How can an antibody grip a surface where oily side chains lie among polar groups and exposed backbone? This site on Psb28, a photosystem II protein from Cyanidioschyzon merolae, spreads methionines, leucines and aromatic rings across helix, strand and loop. A binder has to cover them without leaving their polar neighbours short of partners.

Target sequence: MASIQFIQGVDEDIIPTVRLTRSRDGQTGTAVFRFVQPKLLQQQGEITGMYMIDEEGEIVTREVQAKFVNGQPQIIEALYVMKNAQAWERFMRFMNRYAEAKGLSFQRS

Starting antibody Fv: VH: EVQLLESGGGLVQPGGSLRLSCAASGFTSDFGYLSWVRQAPGKGLEWVSSIDLLEDTTYYADSVKGRFTISRDNSKNTLYLQMNSLRAEDTAVYYCARDDFFHDPNDEDQDVWGQGTTVTVSS VL: QAVLTQPASLSASPGASASLTCTLRSGISVGGKSIYWYQQKPGSPPQYLLRYKSESNKQQGSGVPSRFSGSKDASANAGILLISGLQSEDEADYYCMIWHDGKEVFGGGTKLTVL

Predicted starting complex, target first:
Amino acid sequence: MASIQFIQGVDEDIIPTVRLTRSRDGQTGTAVFRFVQPKLLQQQGEITGMYMIDEEGEIVTREVQAKFVNGQPQIIEALYVMKNAQAWERFMRFMNRYAEAKGLSFQRS
Amino acid sequence: EVQLLESGGGLVQPGGSLRLSCAASGFTSDFGYLSWVRQAPGKGLEWVSSIDLLEDTTYYADSVKGRFTISRDNSKNTLYLQMNSLRAEDTAVYYCARDDFFHDPNDEDQDVWGQGTTVTVSS
Amino acid sequence: QAVLTQPASLSASPGASASLTCTLRSGISVGGKSIYWYQQKPGSPPQYLLRYKSESNKQQGSGVPSRFSGSKDASANAGILLISGLQSEDEADYYCMIWHDGKEVFGGGTKLTVL
């Protein structure tokens, strides 16, 4: 099943918001994830990366940071840079599987 | 911001055809669906058809399967509903709707509905 | 044998709370479903309010006040839309929706009257 983890073996249950930007030639892109009050913050937030895991394997980004509100960590932001069209297509397959696994889309029978 | 504008409704005889269009602007992501949802006069909402924004996988209600075809143009800015073999029970306001799985509620981009276009099937 | 059942009408006073139910047919568990909620005022298109599956898997619609919230009653096999602090503009038709068997399925709608 497709999942997102900040700690190996621990699924993040919070559904992020995702903002995409793609170059006009389709050769590059970025995804900015925002997680409000994720499990990681409850576990002393040792942030080493964000793992996007599905049947094709892992997509990893190290561009992960905590954001604080009133001195308390409330949000994790992750940036994933896609350097070519193949990375974009692989990422989009992951996100579609993730949406399905989380019940956000039509269930395939 | 996402905006949806339907067109192509009108009066048609049973057995006739119409093609509805939905102009979509302001999309910033490829996540979610574009859908057609209809509402007969004085009745509730009835889903008609959806298309997945990533893979263009199509879905149909049983009542329209084989008669209606959902599609998008090559630019992906316009959603279509080709309606063939129309029946009196297809009379409704047809809404175009968009669902974004990962929408930030503080962002103006959101799940939206158009204003609707009216289809009347009458002899 | 409707997939989703909503009461046809509900009345509540300004400032009170309304609890709108969306009951799933026997054989379909509410626990596995995301429940979508829409508001429709006369002469207008529907507006997305929120989606609820669990506390970690939910989404508020853009601009929808926090006094609108979703939950579930597992013993009744129902999704619930709670509207607290009712205002006169909350008078509307409310629809629930789920994805089931490759289809979107809407409930029949509840007309909420604020008196």

Every structure and outcome here comes from computation, with no affinity measured. HC and LC mark the binder's heavy and light chains, each numbered sequentially; residues without these labels belong to the target.

## Mutant 1

LC W99, in CDR-L3, rests against target S105 and F106. How is binding affected by LC W99→F?

Prediction: Very negatively. The mutant has no reliable pose, so its contacts cannot explain the loss or show that tryptophan is required. The starting design remains the running best.

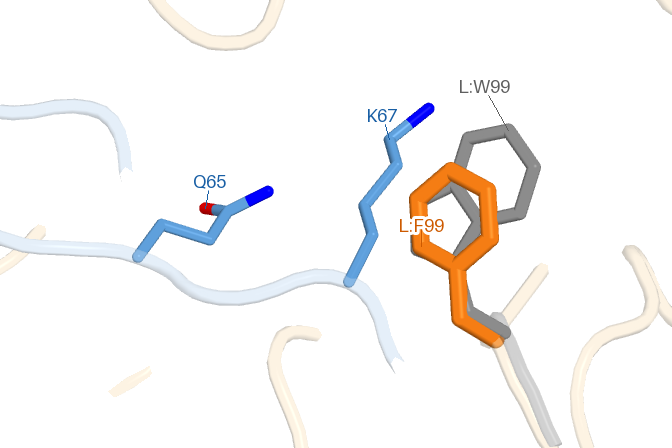
LC W99→F near target Q65 and K67, with the earlier binder overlaid on the mutant's pose (old side chain gray, new orange, target residues blue). Throughout, dashed lines are the polar contacts of just the one model drawn; the text goes by what most predictions agree on, which may be fewer bonds.

## Mutant 2

HC S29, in CDR-H1, just grazes target L20. Briefly: HC S29→F and binding?

Prediction: Impairs it severely, and the edit is dropped. The binder cannot be placed with confidence. A bulky ring may disturb the loop, though no contacts are available to confirm this.

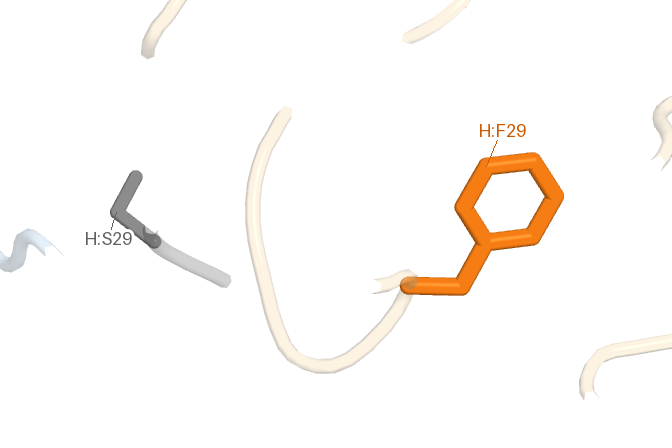
HC S29→F, with the earlier binder overlaid on the mutant's pose and no target residue near enough to draw.

## Mutant 3

HC D104, in CDR-H3, lies against target T17. Evaluate HC D104→W: better binder, worse binder, or equivalent?

Prediction: Worse binder, so aspartate stays. The pose changes, and tryptophan meets target I15, P16, V18, M95, Y98 and L104. HC F102 covers most of that patch in the starting design, suggesting that the two rings compete for it.

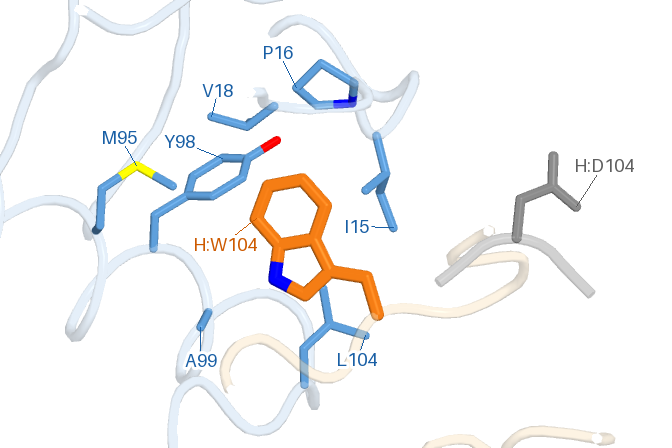
HC D104→W among target I15, V18, M95, Y98 and L104, with the earlier binder overlaid on the mutant's pose.

## Mutant 4

HC D52, in CDR-H2, makes glancing contact with target N96. How is binding affected by HC D52→N?

Prediction: Positively, and this becomes the running best. Asparagine touches target N96 just as lightly, so contacts do not explain the gain. A neutral amide may cost less than a carboxylate to shield from water.

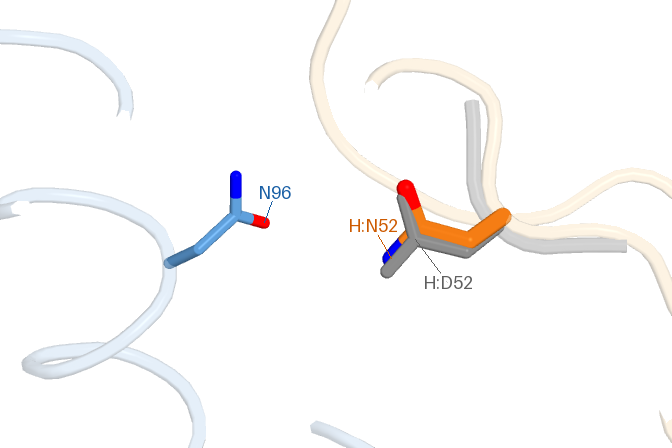
HC D52→N beside target N96.

## Mutant 5

LC K53, in CDR-L2, brushes target A101, K102 and G103. Briefly: LC K53→R and binding?

Prediction: Probably impairs it, so lysine stays. Arginine keeps the positive charge and skims only target K102 and G103. Such a small difference offers no clear explanation.

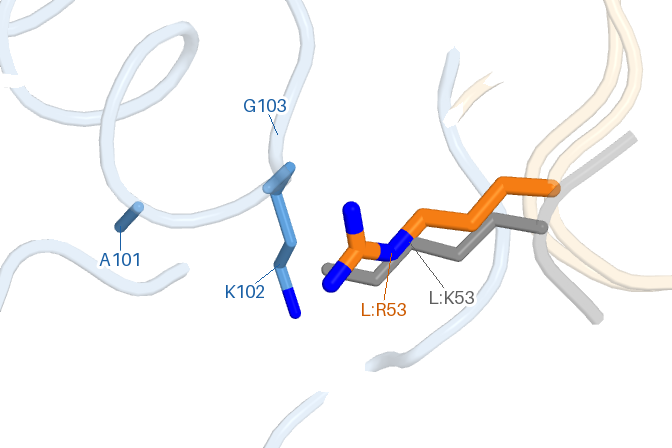
LC K53→R beside target A101, K102 and G103.

## Mutant 6

LC S56, in CDR-L2, sits against target D13 and I14 and forms a backbone-to-backbone hydrogen bond with I15. Evaluate LC S56→Y: better binder, worse binder, or equivalent?

Prediction: A far worse binder, and serine stays. No dependable pose emerges. Backbone pairing brings chains close together, which plausibly leaves too little room for a tyrosine ring.

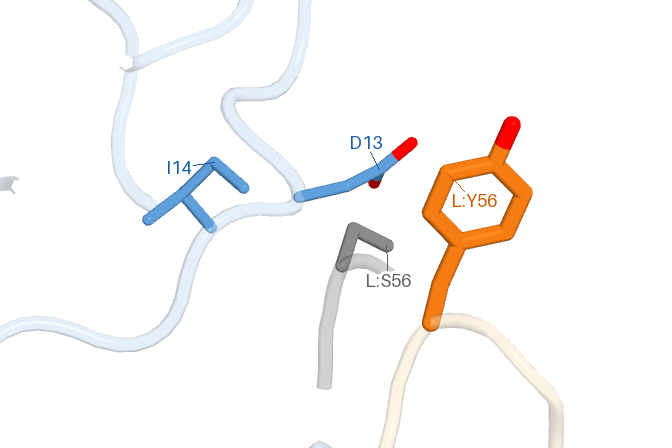
LC S56→Y beside target D13 and I14.

## Mutant 7

HC D56, in CDR-H2, has no lasting target contact. LC S34, in CDR-L1, hydrogen-bonds to the backbone of target G103, and LC W99 now lies against target L104, S105 and F106. How is binding affected by HC D56→G, LC S34→Q and LC W99→G together?

Prediction: Very positively, and all three join HC N52 in the running best. HC G56 still makes no consistent contact, LC Q34 leans on target L104, and LC G99 only grazes F106. Elsewhere, HC N52 and HC E55 gain hydrogen bonds to target N96. Removing a large ring and a charge may let the loops settle differently, but no single edit can take the credit.

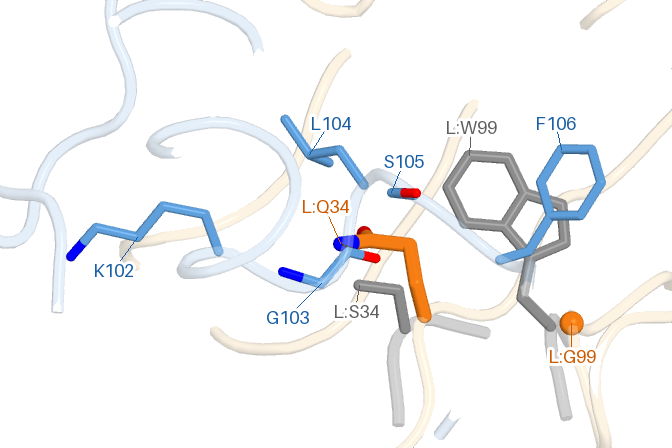
LC W99→G and LC S34→Q along target K102, G103, L104, S105 and F106.

## Mutant 8

HC F31, in CDR-H1, contacts target L20, M92 and M95. Briefly: HC F31→L and binding?

Prediction: Improves it slightly, and the edit is carried forward. Leucine keeps both methionines and trades target L20 for N96, while HC D30 loses its salt bridge to target R22. A branched hydrocarbon may fit the helix a little more comfortably than a flat ring.

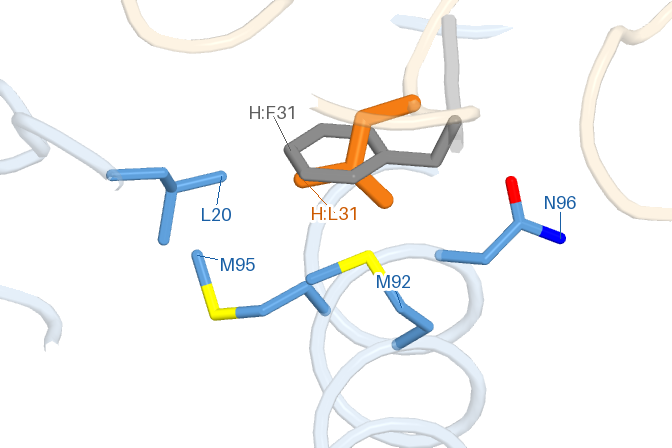
HC F31→L among target L20, M92, M95 and N96.

## Mutant 9

In CDR-H1, HC T28 brushes target L20 and W88, and HC Y33 rests on S105 and F106. LC E104, in CDR-L3, also meets target F106. Evaluate HC T28→L, HC Y33→F and LC E104→M together: better binder, worse binder, or equivalent?

Prediction: About equivalent, and none is kept. HC L28 has no stable contact, while HC F33 and LC M104 preserve the old packing. HC F27 gains target R22 and W88, HC L54 gains R93, and HC L31 loses M92. Packing around target F106 may need neither the hydroxyl nor the charge, although opposing effects could cancel.

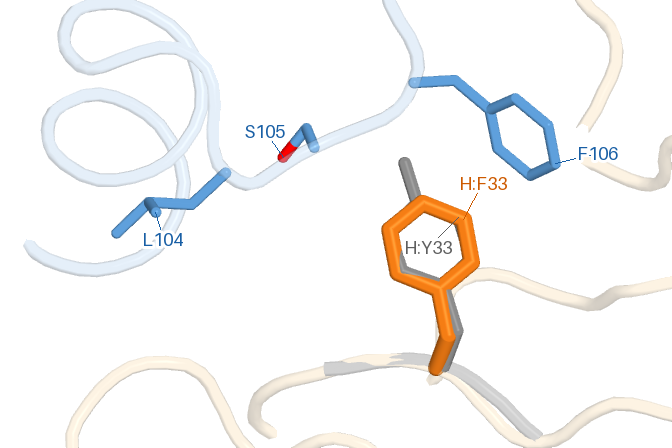
HC Y33→F beside target L104, S105 and F106.

## Mutant 10

HC H103, in CDR-H3, scarcely reaches target T17. How is binding affected by HC H103→L?

Prediction: It isn't, really, so histidine stays. Leucine is equally peripheral, which probably explains the tolerance. Elsewhere, HC S29 and HC L31 pick up target L20, HC E55 replaces HC L31 against N96, and HC Y33 loses F106.

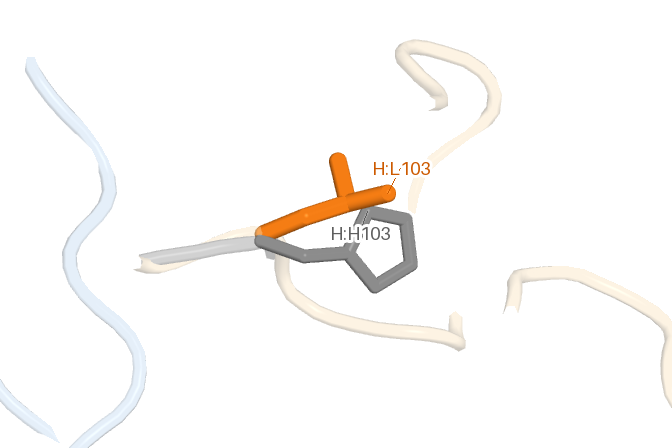
HC H103→L, with no target residue near enough to draw.

## Mutant 11

HC L54, in CDR-H2, lies on target M92 and N96. Briefly: HC L54→A and binding?

Prediction: No appreciable effect, and leucine stays. Alanine retains only target M92. HC E55 exchanges its hydrogen bond to target N96 for packing and gains a salt bridge to R108; HC L31 trades N96 for L20, and LC Q34 loses L104. These rearrangements may balance the lost bulk.

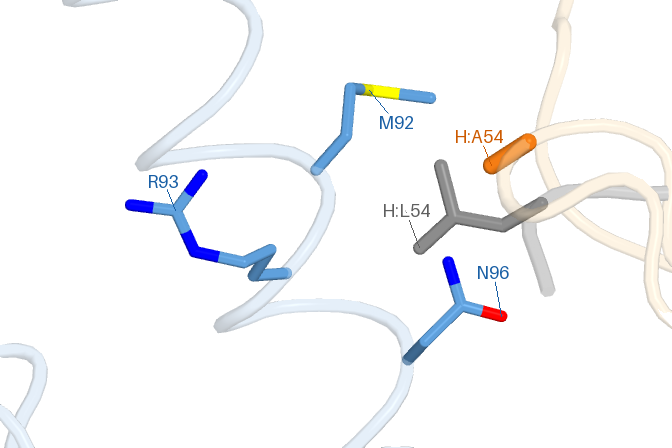
HC L54→A beside target M92, R93 and N96.

## Mutant 12

HC L31 touches target M92, M95 and N96, and HC Y59, in CDR-H2, meets F106. HC F102, in CDR-H3, nestles among target I15, V18, M95, Y98, A99 and L104, pairing backbones with V18. Evaluate HC L31→V, HC Y59→L and HC F102→Y together: better binder, worse binder, or equivalent?

Prediction: A far worse binder, and all three are dropped. There is no trustworthy pose. Burying a hydroxyl in the oily pocket could be costly, as could shortening the other two side chains, but the effects cannot be separated.

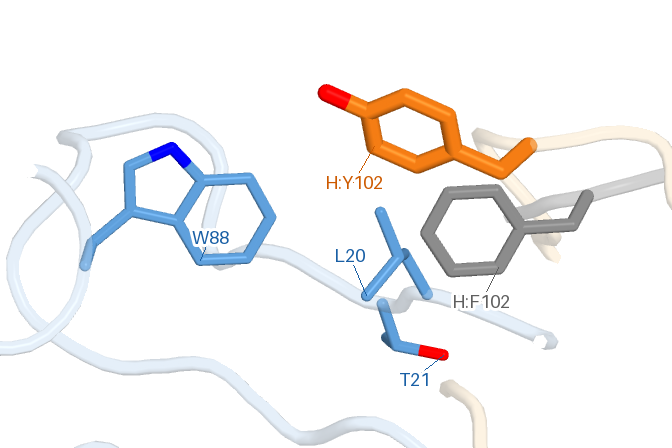
HC F102→Y near target L20, T21 and W88, with the earlier binder overlaid on the mutant's pose.

## Mutant 13

LC Q34 rests against target L104. How is binding affected by LC Q34→Y?

Prediction: Negatively, so glutamine stays. Tyrosine reaches target I15, G103 and L104, and contacts appear elsewhere with R93, Q107 and R108. However, HC Y59 loses target F106, HC F102 its backbone bond to V18, and HC D107 its salt bridge to R19. The ring seems to buy local contact by unseating more valuable interactions.

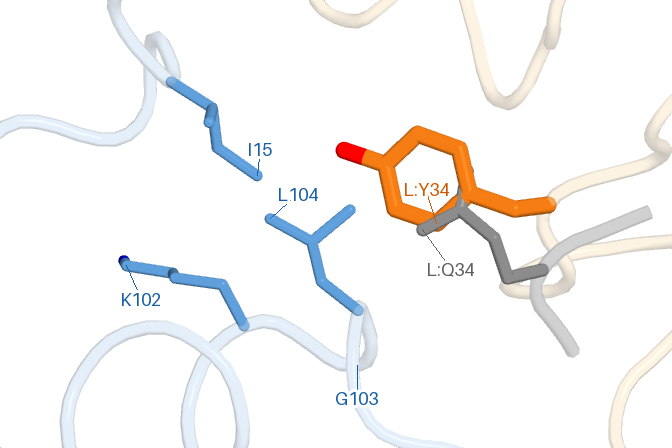
LC Q34→Y among target I15, K102, G103 and L104.

## Mutant 14

LC E104 lies against target F106. Briefly: LC E104→I and binding?

Prediction: Essentially no effect, and glutamate stays. Isoleucine also meets target F106, while hydrogen bonds appear from HC Y33 to target Q107 and from LC K33 to S109. As with methionine earlier, the position appears to supply packing surface whatever its charge.

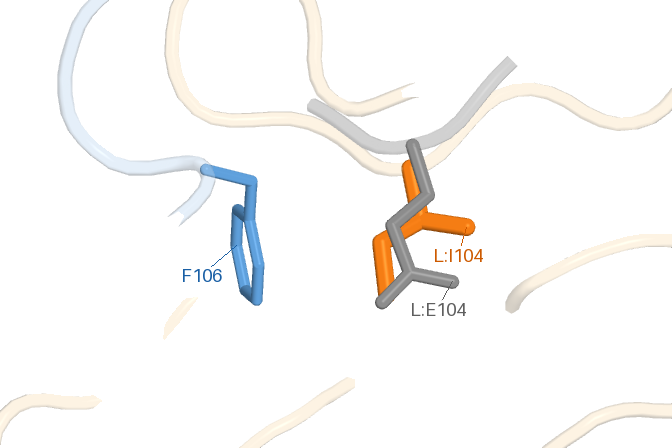
LC E104→I beside target F106.

## What the target wants

The best design overall is mutant 8, carrying HC F31→L, HC D52→N, HC D56→G, LC S34→Q and LC W99→G. Its interface is modelled with confidence, and it is predicted to bind far better than the start.

Final sequence: VH: EVQLLESGGGLVQPGGSLRLSCAASGFTSDLGYLSWVRQAPGKGLEWVSSINLLEGTTYYADSVKGRFTISRDNSKNTLYLQMNSLRAEDTAVYYCARDDFFHDPNDEDQDVWGQGTTVTVSS VL: QAVLTQPASLSASPGASASLTCTLRSGISVGGKQIYWYQQKPGSPPQYLLRYKSESNKQQGSGVPSRFSGSKDASANAGILLISGLQSEDEADYYCMIGHDGKEVFGGGTKLTVL

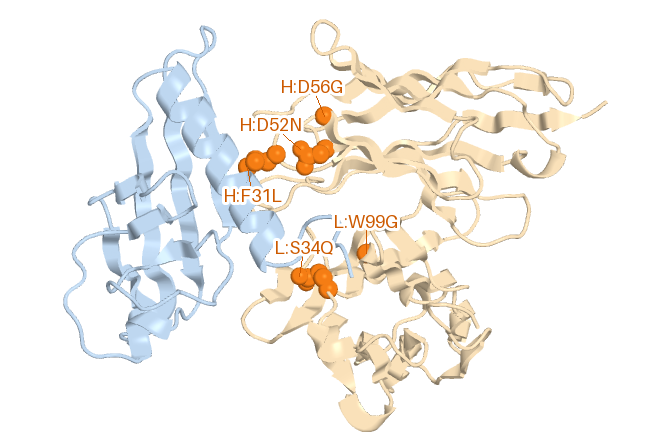
The whole final complex, with the target pale blue, the binder pale orange and side chains that differ from the start as orange spheres.

The predictions favor a hydrophobic centre, with phenylalanine at HC 102 in the pocket lined by target I15, V18, M95, Y98, A99 and L104, and HC F101 alongside. Leucine at HC 31 is slightly preferred to phenylalanine against the target's methionines. HC Y33, HC W47, HC S50 and HC Y59 surround target F106, joined by LC 104, which accepts a charged or an aliphatic side chain.

Around this centre, they favor polar partners: neutral HC N52 and acidic HC E55 for target N96, HC D104 and HC D107 for target R19, and a small serine at LC 56 where the backbone pairs with target I15. Glutamine at LC 34 and glycines at HC 56 and LC 99 are favored as a set.

They disfavor new aromatic bulk at HC 29, HC 104, LC 34 and LC 56, phenylalanine at LC 99, and probably arginine at LC 53. Extra contacts count for little in these models when they come at the expense of the established pose and its backbone hydrogen bonds.